The target is a glutathione transferase from Rhabditida, possibly a single domain of it.

Target sequence: MPSYQLIYWDARALAEVSRQLFVLSETPFEDIRITRDQWLKKYKEDSPLGKIPILIIDGKKLAQSHAIARYLARKFG

Starting antibody Fv, with heavy (HC) and light (LC) chains each numbered sequentially: VH: QVQLQQPGAELVRPGASVKLSCKASGYTFDGGQMNWFKQRPDQGLEWIGRIFPLIGLIHYNQKFKDKAILTVDRSSSTAYMQLSSLTSEDSAVYYCTRLYLNVSGGYITDYWGQGTSVTVSS VL: DVVMTQTPLSLPVSLGDQASISCRSSQTFSNKYYGSFLHWYLQKPGQSPKLLIYKVSNRDSGVPDRFSGSGSGTDFTLKISRVEAEDLGVYFCSQLSLRSFTFGGGTKLEIK

A model of the two together, with the target as the first chain:
């Protein structure tokens, strides 16, 4: 039901756990993979902590990879 | 390159416990999940459970929840499985596997350790 | 829990034969958005399993095109068009889902 947008580099690293949780839980999400240029020009200024990954849930932003992964783990069980 | 290093063999007594290690290298240890399997001679592979190192989340196969304890040491990129109250039924090869999501986002696959042969004998 | 049943348990062949291995699940496990995480592995003696086919029908890098996978729902098949000596060993199917990661019992491909 909520919309989900996960924003990170085109890399596994700190987003991998969260992506796996979305995939395995059958929860649709936008897997947004940004370049450094897009980060600097578009995403960094509007980010909660000036860092990625960022999860957007119905427009509300959640930052830090472990916080995102714990949120998803709680949500999807 | 991804590597999962497991000791080759462990010889243990009935009733004892053993802690099996799986040292990971070649990838971000926090960026995935580690799964454990049991394989007895002439038998298939039984999933024991998995752990997500980043958050410590564990899923156990119900059959093994009172037999196995999964842990990680993130600082050494090492996963552990402790097996308790050992019997001859626990004599097997134990594998750790790292699951990963392929870059295209279309599938999840794995890398396997070489396995640890555990022998429980008096 | 999803039980994976393979048939046959033993498949004796002559080199050059076609081989066909069946894998059936006790229930559907298809991911709503990504299809079935149904994989095939080959395990040779003294080795860990090695991936051959992922997501039903996709060959892993370096796997010869004589290996093909197919199926849907609860019924899946691995086919080897011309068996070679290097293909001998035990074949496993597996399924992966959020809380389950199960393997079939294996099919031993051996020389008759």
């Amino acid at each position: 039901m909520p919309s989900y947008q996960l924003i990170y580099w085109d890399a596994r690293a700190l987003a991998e756990v969260s992506r796996q949780l979305f995939v395995l839980s059958e929860t649709p999400f936008e897997d947004i993979r940004i370049t450094r240029d897009q980060w600097l020009k578009k995403y960094k200024e509007d980010s909660p902590l000036g860092k990625i990954p960022i999860l957007i849930i119905d427009g509300k932003k959640l930052a830090q990879s472990h916080a995102i992964a714990r949120y998803l783990a709680r949500k999807f069980g | 390159q991804v590597q999962l290093q497991q000791p080759g063999a462990e010889l243990v007594r009935p009733g004892a416990s053993v802690k099996l290690s799986c040292k990971a290298s070649g990838y971000t240890f926090d960026g995935g999940q580690m799964n454990w399997f049991k394989q007895r001679p002439d038998q298939g592979l039984e999933w024991i459970g998995r752990i997500f190192p980043l958050i410590g989340l564990i899923h156990y196969n119900q059959k093994f929840k009172d037999k196995a304890i999964l842990t990680v040491d993130r600082s050494s990129s090492t996963a552990y499985m402790q097996l308790s109250s050992l019997t001859s039924e626990d004599s097997a090869v134990y594998y750790c596997t790292r699951l990963y999501l392929n870059v295209s986002g279309g599938y999840i696959t794995d890398y396997w350790g070489q396995g640890t042969s555990v022998t429980v004998s008096s | 829990d999803v039980v994976m049943t393979q048939t046959p348990l033993s498949l004796p062949v002559s080199l050059g034969d076609q081989a066909s291995i069946s894998c059936r699940s006790s229930q559907t496990f298809s991911n709503k958005y990504y299809g079935s995480f149904l994989h095939w592995y080959l395990q040779k003696p003294g080795q860990s399993p090695k991936l051959l086919i992922y997501k039903v029908s996709n060959r892993d890098s370096g796997v010869p095109d004589r290996f093909s996978g197919s199926g849907s729902g609860t019924d899946f098949t691995l086919k080897i068009s011309r068996v070679e000596a290097e293909d001998l060993g035990v074949y496993f199917c597996s399924q992966l889902s959020l809380r389950s990661f199960t393997f079939g019992g294996g099919t031993k491909l051996e020389i008759k």

All structures and binding effects here are model predictions, and experiments might show otherwise.

Round 1 tests HC N102F, which our computational screen predicts will weaken binding. HC Asn102, in CDR-H3, only grazes target Arg12, and phenylalanine finds no steady partner at all. Although neighbouring HC Leu101 gains contact with target Gln20, the ring seems to add bulk without benefit. The starting design remains the incumbent.

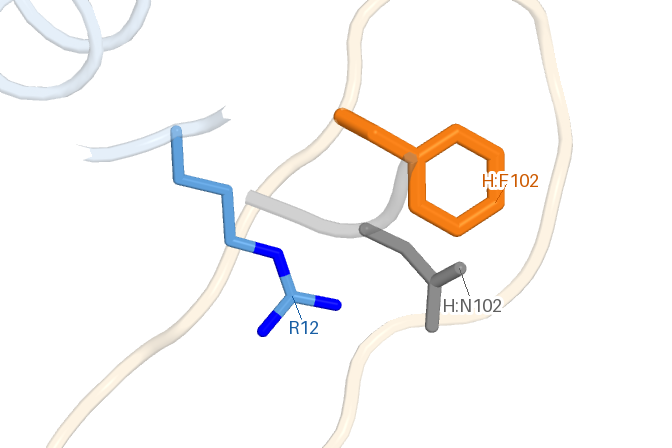
HC N102F near target Arg12, with the old side chain in gray, the new one in orange and target residues in blue. Only one of the repeated predictions is pictured each time, with dashes for its possible hydrogen bonds; the text follows the consensus of the predictions, so the two can differ.

Round 2 introduces HC F52E, and the model suggests that the binder may well bind far less avidly. HC Phe52, in CDR-H2, rests against the helical target residues Val17 and Leu21. The glutamate variant cannot be placed with confidence, so its contacts are unknown, but a charged group is plausibly a poor match for this nonpolar patch. The replacement is discarded.

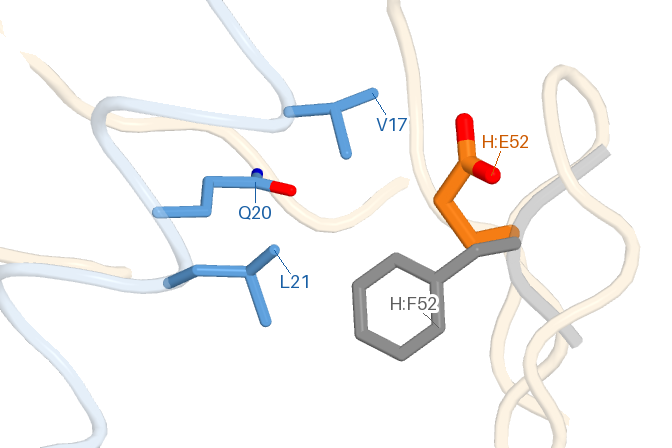
HC F52E with target Val17, Gln20 and Leu21.

In round 3, LC N31W is likely a wash for predicted binding. LC Asn31, in CDR-L1, lies against target Glu26 and hydrogen-bonds to the backbone of target Val23. Tryptophan keeps only the Glu26 contact, and LC Lys32 stops packing there. New hydrogen bonds, from HC Tyr107 to the target Gln20 backbone and from the LC Tyr33 backbone to Glu26, may offset these losses. The incumbent stays.

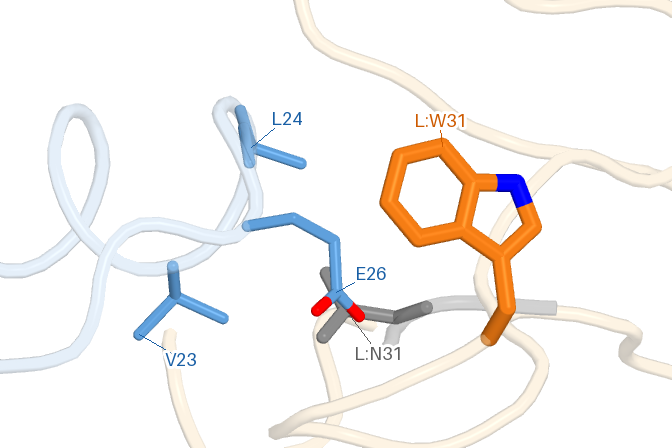
LC N31W with target Val23, Leu24 and Glu26.

Round 4 combines HC L54F/S104P with LC N31R. Per the model, the set probably boosts affinity. In CDR-H2, HC Phe54 keeps the leucine's contacts with target Val17, Ser65 and His66 and extends to Ala69, as a broader hydrophobic side chain might. HC Pro104, in CDR-H3, just brushes target Arg33, where serine had no steady contact. LC Arg31 stays against target Glu26 but gives up the hydrogen bond to Val23.

Nearby, LC Tyr34 gains contact with target Glu26 and a hydrogen bond to the Thr27 backbone, while HC Thr28, Phe52 and Leu99 each lose a contact. No single replacement can be credited, and all three pass into the new incumbent.

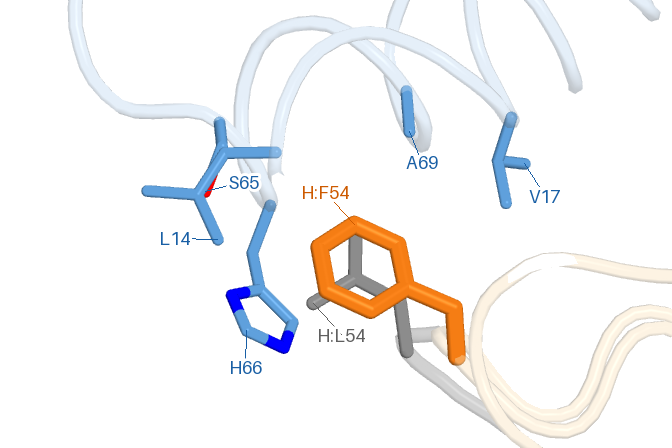
HC L54F with target Leu14, Val17, Ser65, His66 and Ala69.

Round 5 tries HC G31S, and this form is predicted to perform better against the target than the incumbent. HC Gly31, in CDR-H1, hydrogen-bonds through its backbone to target Gln20. Serine preserves that bond and adds contact with target Glu16, while HC Phe52 regains target Val17. A small polar side chain appears to fill space beside the helix without displacing the backbone. The replacement is carried forward.

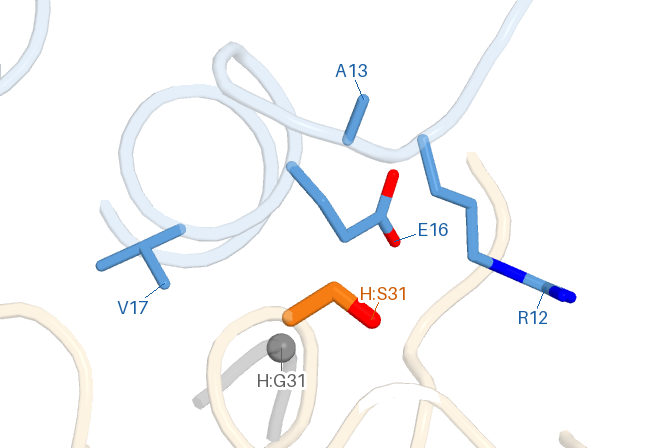
HC G31S with target Arg12, Ala13, Glu16 and Val17.

Round 6 makes LC L98H. All told, the variant is expected to bind more strongly. In CDR-L3, both leucine and histidine sit against target Leu24, Ser25 and Phe76, and histidine actually loses a main-chain hydrogen bond to Leu24. A partly polar ring may suit this mixed surface, but the contacts do not explain the gain. This variant becomes the incumbent.

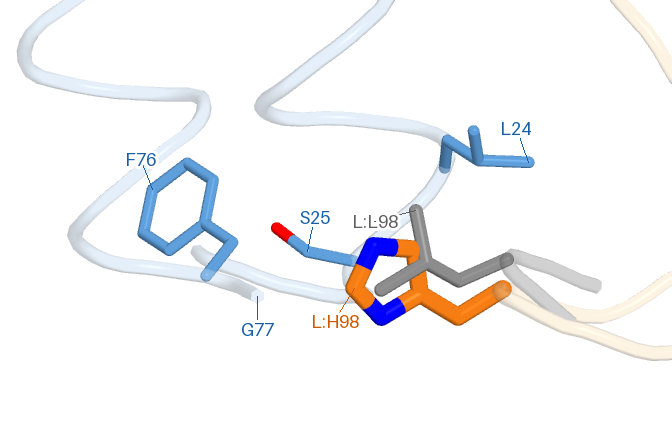
LC L98H with target Leu24, Ser25, Phe76 and Gly77.

Round 7 brings HC H59F, which our screen predicts will weaken binding sharply. HC His59, in CDR-H2, has only glancing contact with target Leu24 and Gly77, and phenylalanine skims Gly77 alone. The larger changes lie elsewhere. HC Ser31 and Phe54 lose their backbone hydrogen bonds to target Gln20 and His66, HC Arg50 leaves Leu24, and HC Arg98 approaches the like-charged target Arg12. New hydrogen bonds from HC Tyr100 to target Arg12 and Glu16 apparently fail to compensate. The histidine, which may help position its neighbours, is retained.

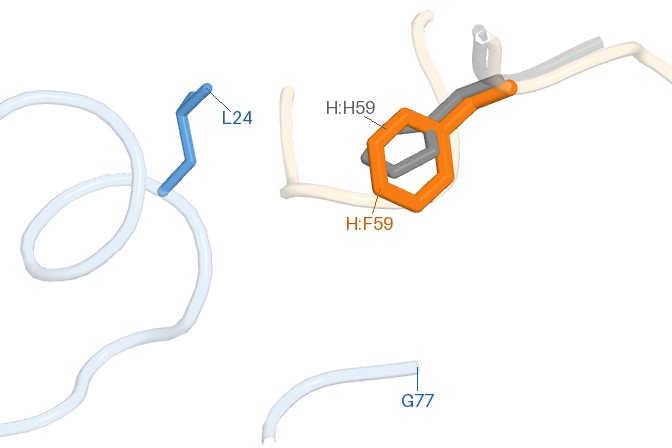
HC H59F with target Leu24 and Gly77.

Round 8 joins HC Y100R/V103I to LC H98L, and with these the binder may well bind less avidly in the model. In CDR-H3, HC Tyr100 lies against target Arg12 and Glu16, whereas arginine loses Glu16 and sets a positive charge beside Arg12. HC Ile103 keeps the valine's contact with target Arg19, trades Phe29 for Val23 and forms a backbone hydrogen bond to Arg33. LC Leu98 restores its main-chain bond to target Leu24, but the bond from HC Ser31 to Gln20 disappears. Charge repulsion and the reversal of round 6 could both contribute. None of the three is kept.

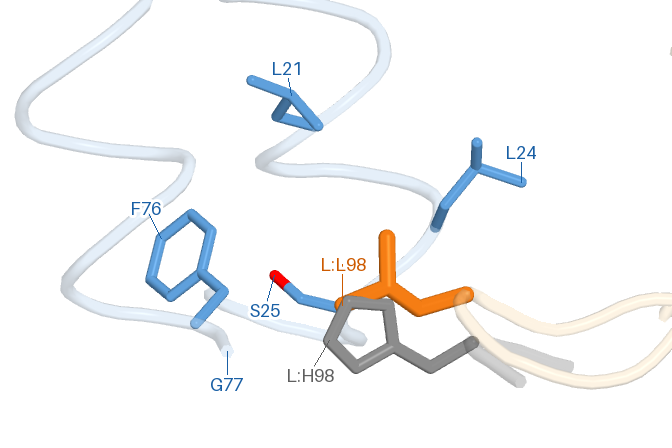
LC H98L with target Leu21, Leu24, Ser25, Phe76 and Gly77.

Round 9 returns to HC N102F, now in the current incumbent, where it is likely a setback for predicted binding. Here HC Asn102 hydrogen-bonds to target Arg12, and phenylalanine can only rest against it. HC Ser31 and Tyr100 both lose target Glu16, and Ser31 also loses its bond to Gln20. Together with round 1, this suggests that the position suits a small polar residue better than a ring. Asparagine stays.

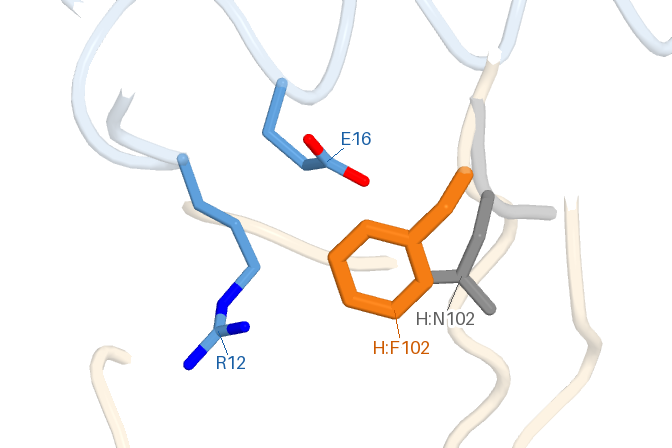
HC N102F with target Arg12 and Glu16.

Round 10 isolates HC Y100R, which per the model probably lowers affinity. Arginine again keeps contact with target Arg12 at the price of facing a like charge, and again loses the tyrosine's contact with Glu16. HC Phe54 also slips off target Leu14. This replacement is thus unfavorable even without its round 8 companions, and it is dropped.

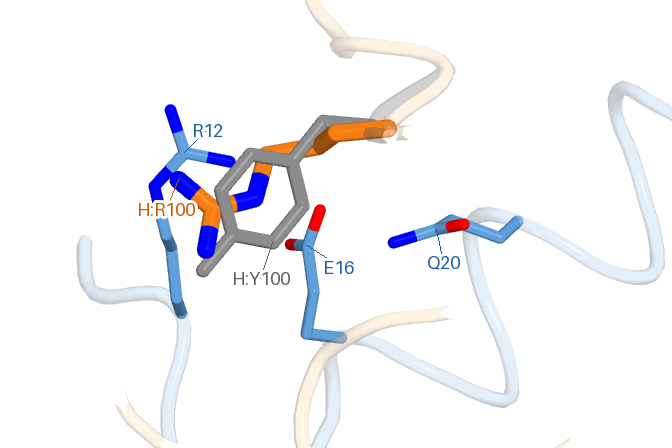
HC Y100R with target Arg12, Glu16 and Gln20.

Round 11 tests HC Y100V, a form computed to perform worse against the target than the incumbent. Valine still meets target Arg12 but not Glu16, while LC Leu96 gains contact with target Leu24. Since valine is neutral, repulsion cannot be the whole explanation at this position. The tyrosine's ability to span both target residues probably matters, and it remains in place.

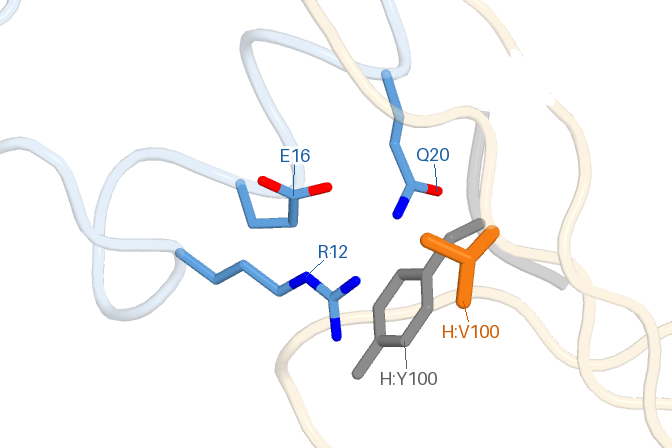
HC Y100V with target Arg12, Glu16 and Gln20.

Round 12 makes LC Y34E. All told, the variant is predicted to bind much more weakly. LC Tyr34, in CDR-L1, covers target Val23, Glu26 and Thr27 and hydrogen-bonds to the Thr27 backbone. Glutamate retains only a faint touch on Val23, and its charge may be unwelcome near Glu26. New contacts from LC Ser30, Leu96 and His98 do not seem to make up for the lost ring, so the incumbent stands.

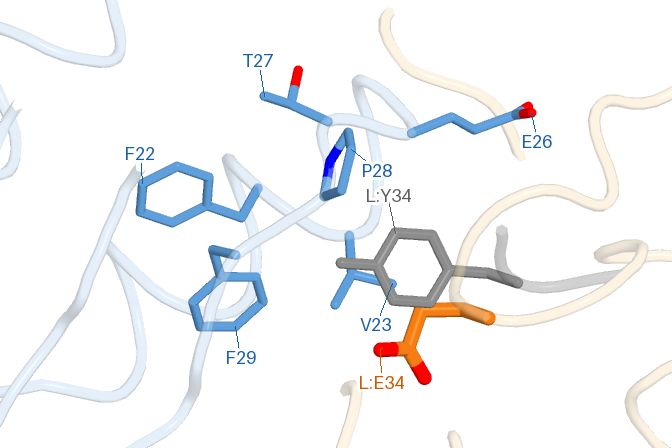
LC Y34E with target Phe22, Val23, Glu26, Thr27, Pro28 and Phe29.

Round 13 tries HC N102L, which the screen predicts will weaken binding. Leucine is close to asparagine in size, but its side chain cannot hydrogen-bond to target Arg12, and it makes no steady contact instead. With leucine and phenylalanine both unfavorable, polarity looks more important here than size alone. The replacement is set aside.

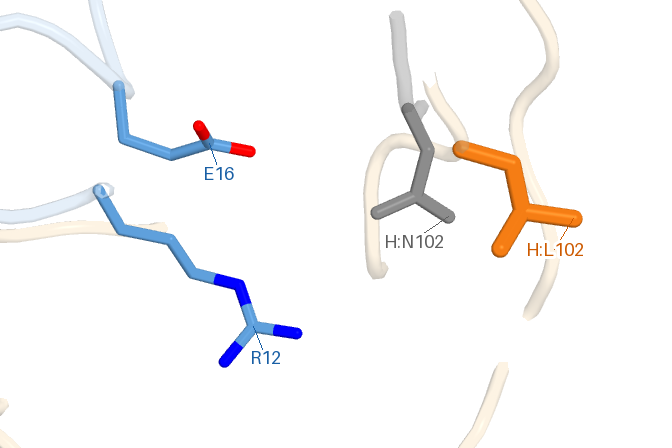
HC N102L with target Arg12 and Glu16.

Round 14 introduces HC F52I, and the modelled binder may well bind far less avidly. HC Phe52 now spans target Val17, Leu21 and Leu24, of which isoleucine reaches only Val17. HC Ser31 and Gln33 both lose their hydrogen bonds to target Gln20, and HC Arg98 nears the like-charged Arg12. Read alongside round 2, this implies that the site needs the breadth of the ring as well as its nonpolar character. Phenylalanine is kept.

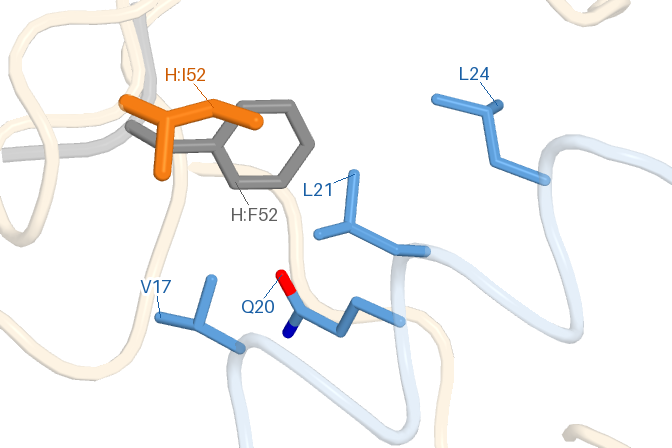
HC F52I with target Val17, Gln20, Leu21 and Leu24.

In round 15, LC L96Y is likely a setback for computed affinity. LC Leu96, in CDR-L3, scarcely reaches target Leu24, while tyrosine makes firm contact with it. However, HC Ser31 and Tyr100 lose target Glu16, and the bond from Ser31 to Gln20 breaks. The larger ring may shift the antibody, buying a local contact at the expense of heavy-chain ones. The incumbent is unchanged.

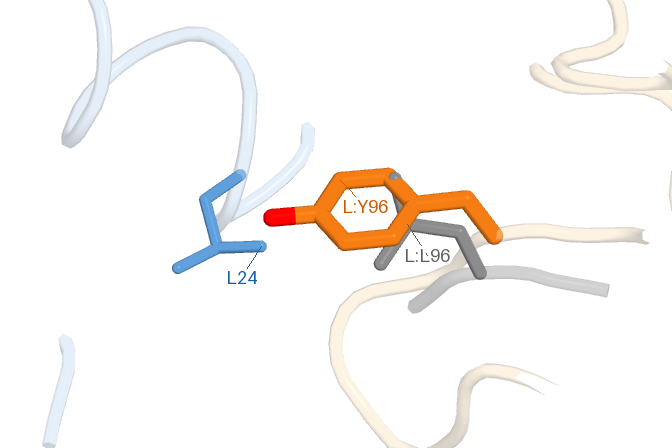
LC L96Y with target Leu24.

Round 16 tests HC Y100G, which per the model probably lowers affinity. Lacking a side chain, glycine loses target Arg12 and only skims Glu16 and Gln20. HC Ser31 loses Glu16 and Gln20, and HC Val103 leaves target Phe29. LC Arg31 gains a salt bridge to target Glu26 and hydrogen bonds to the Val23 and Leu24 backbone, but these appear insufficient. Like arginine and valine, glycine fails to cover both Arg12 and Glu16, and it is not adopted.

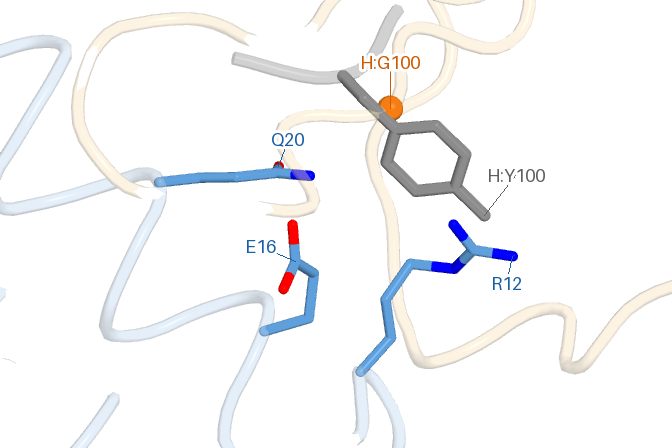
HC Y100G with target Arg12, Glu16 and Gln20.

The best design is the incumbent from round 6, carrying HC G31S/L54F/S104P and LC N31R/L98H. It is predicted to bind far better than the starting design, with a confidently modelled interface.

Final sequence: VH: QVQLQQPGAELVRPGASVKLSCKASGYTFDSGQMNWFKQRPDQGLEWIGRIFPFIGLIHYNQKFKDKAILTVDRSSSTAYMQLSSLTSEDSAVYYCTRLYLNVPGGYITDYWGQGTSVTVSS VL: DVVMTQTPLSLPVSLGDQASISCRSSQTFSRKYYGSFLHWYLQKPGQSPKLLIYKVSNRDSGVPDRFSGSGSGTDFTLKISRVEAEDLGVYFCSQLSHRSFTFGGGTKLEIK

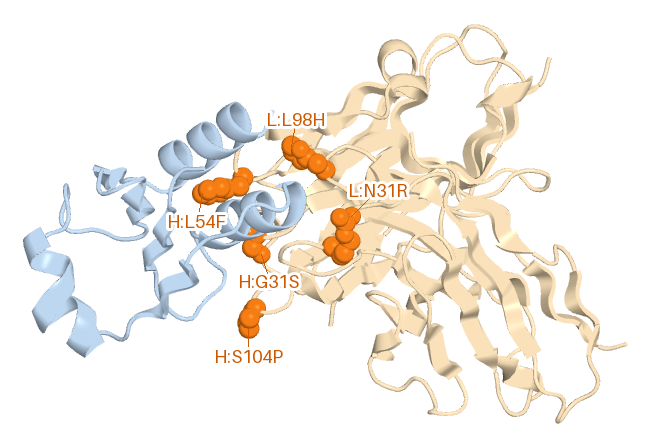
The final complex, with the target in pale blue, the binder in pale orange and side chains that differ from the start as orange spheres.

The predictions favor broad aromatic cover of this target's helical face. HC Phe52 spans target Val17, Leu21 and Leu24, and HC Phe54, though never tested alone, reaches from Leu14 and Val17 to Ser65, His66 and Ala69. On the adjoining loop, LC Tyr34 supplies both a ring against target Glu26 and a hydrogen bond to the Thr27 backbone.

At the charged patch of target Arg12 and Glu16, the model prefers neutral residues with polar groups: tyrosine at HC 100 to span both, asparagine at HC 102 to bond with Arg12, and a small serine at HC 31 against Glu16. Target Gln20 anchors hydrogen bonds from HC Gln33 and the backbones of HC Ser31 and Leu101. Histidine is preferred to leucine at LC 98 and to phenylalanine at HC 59, for reasons their direct contacts leave unclear.

The predictions argue against glutamate or isoleucine at HC 52, glutamate at LC 34, a positive or small residue at HC 100, and hydrophobic residues at HC 102. They also disfavor added bulk, as at LC 96, that wins a local contact while loosening the hold on target Glu16 and Gln20.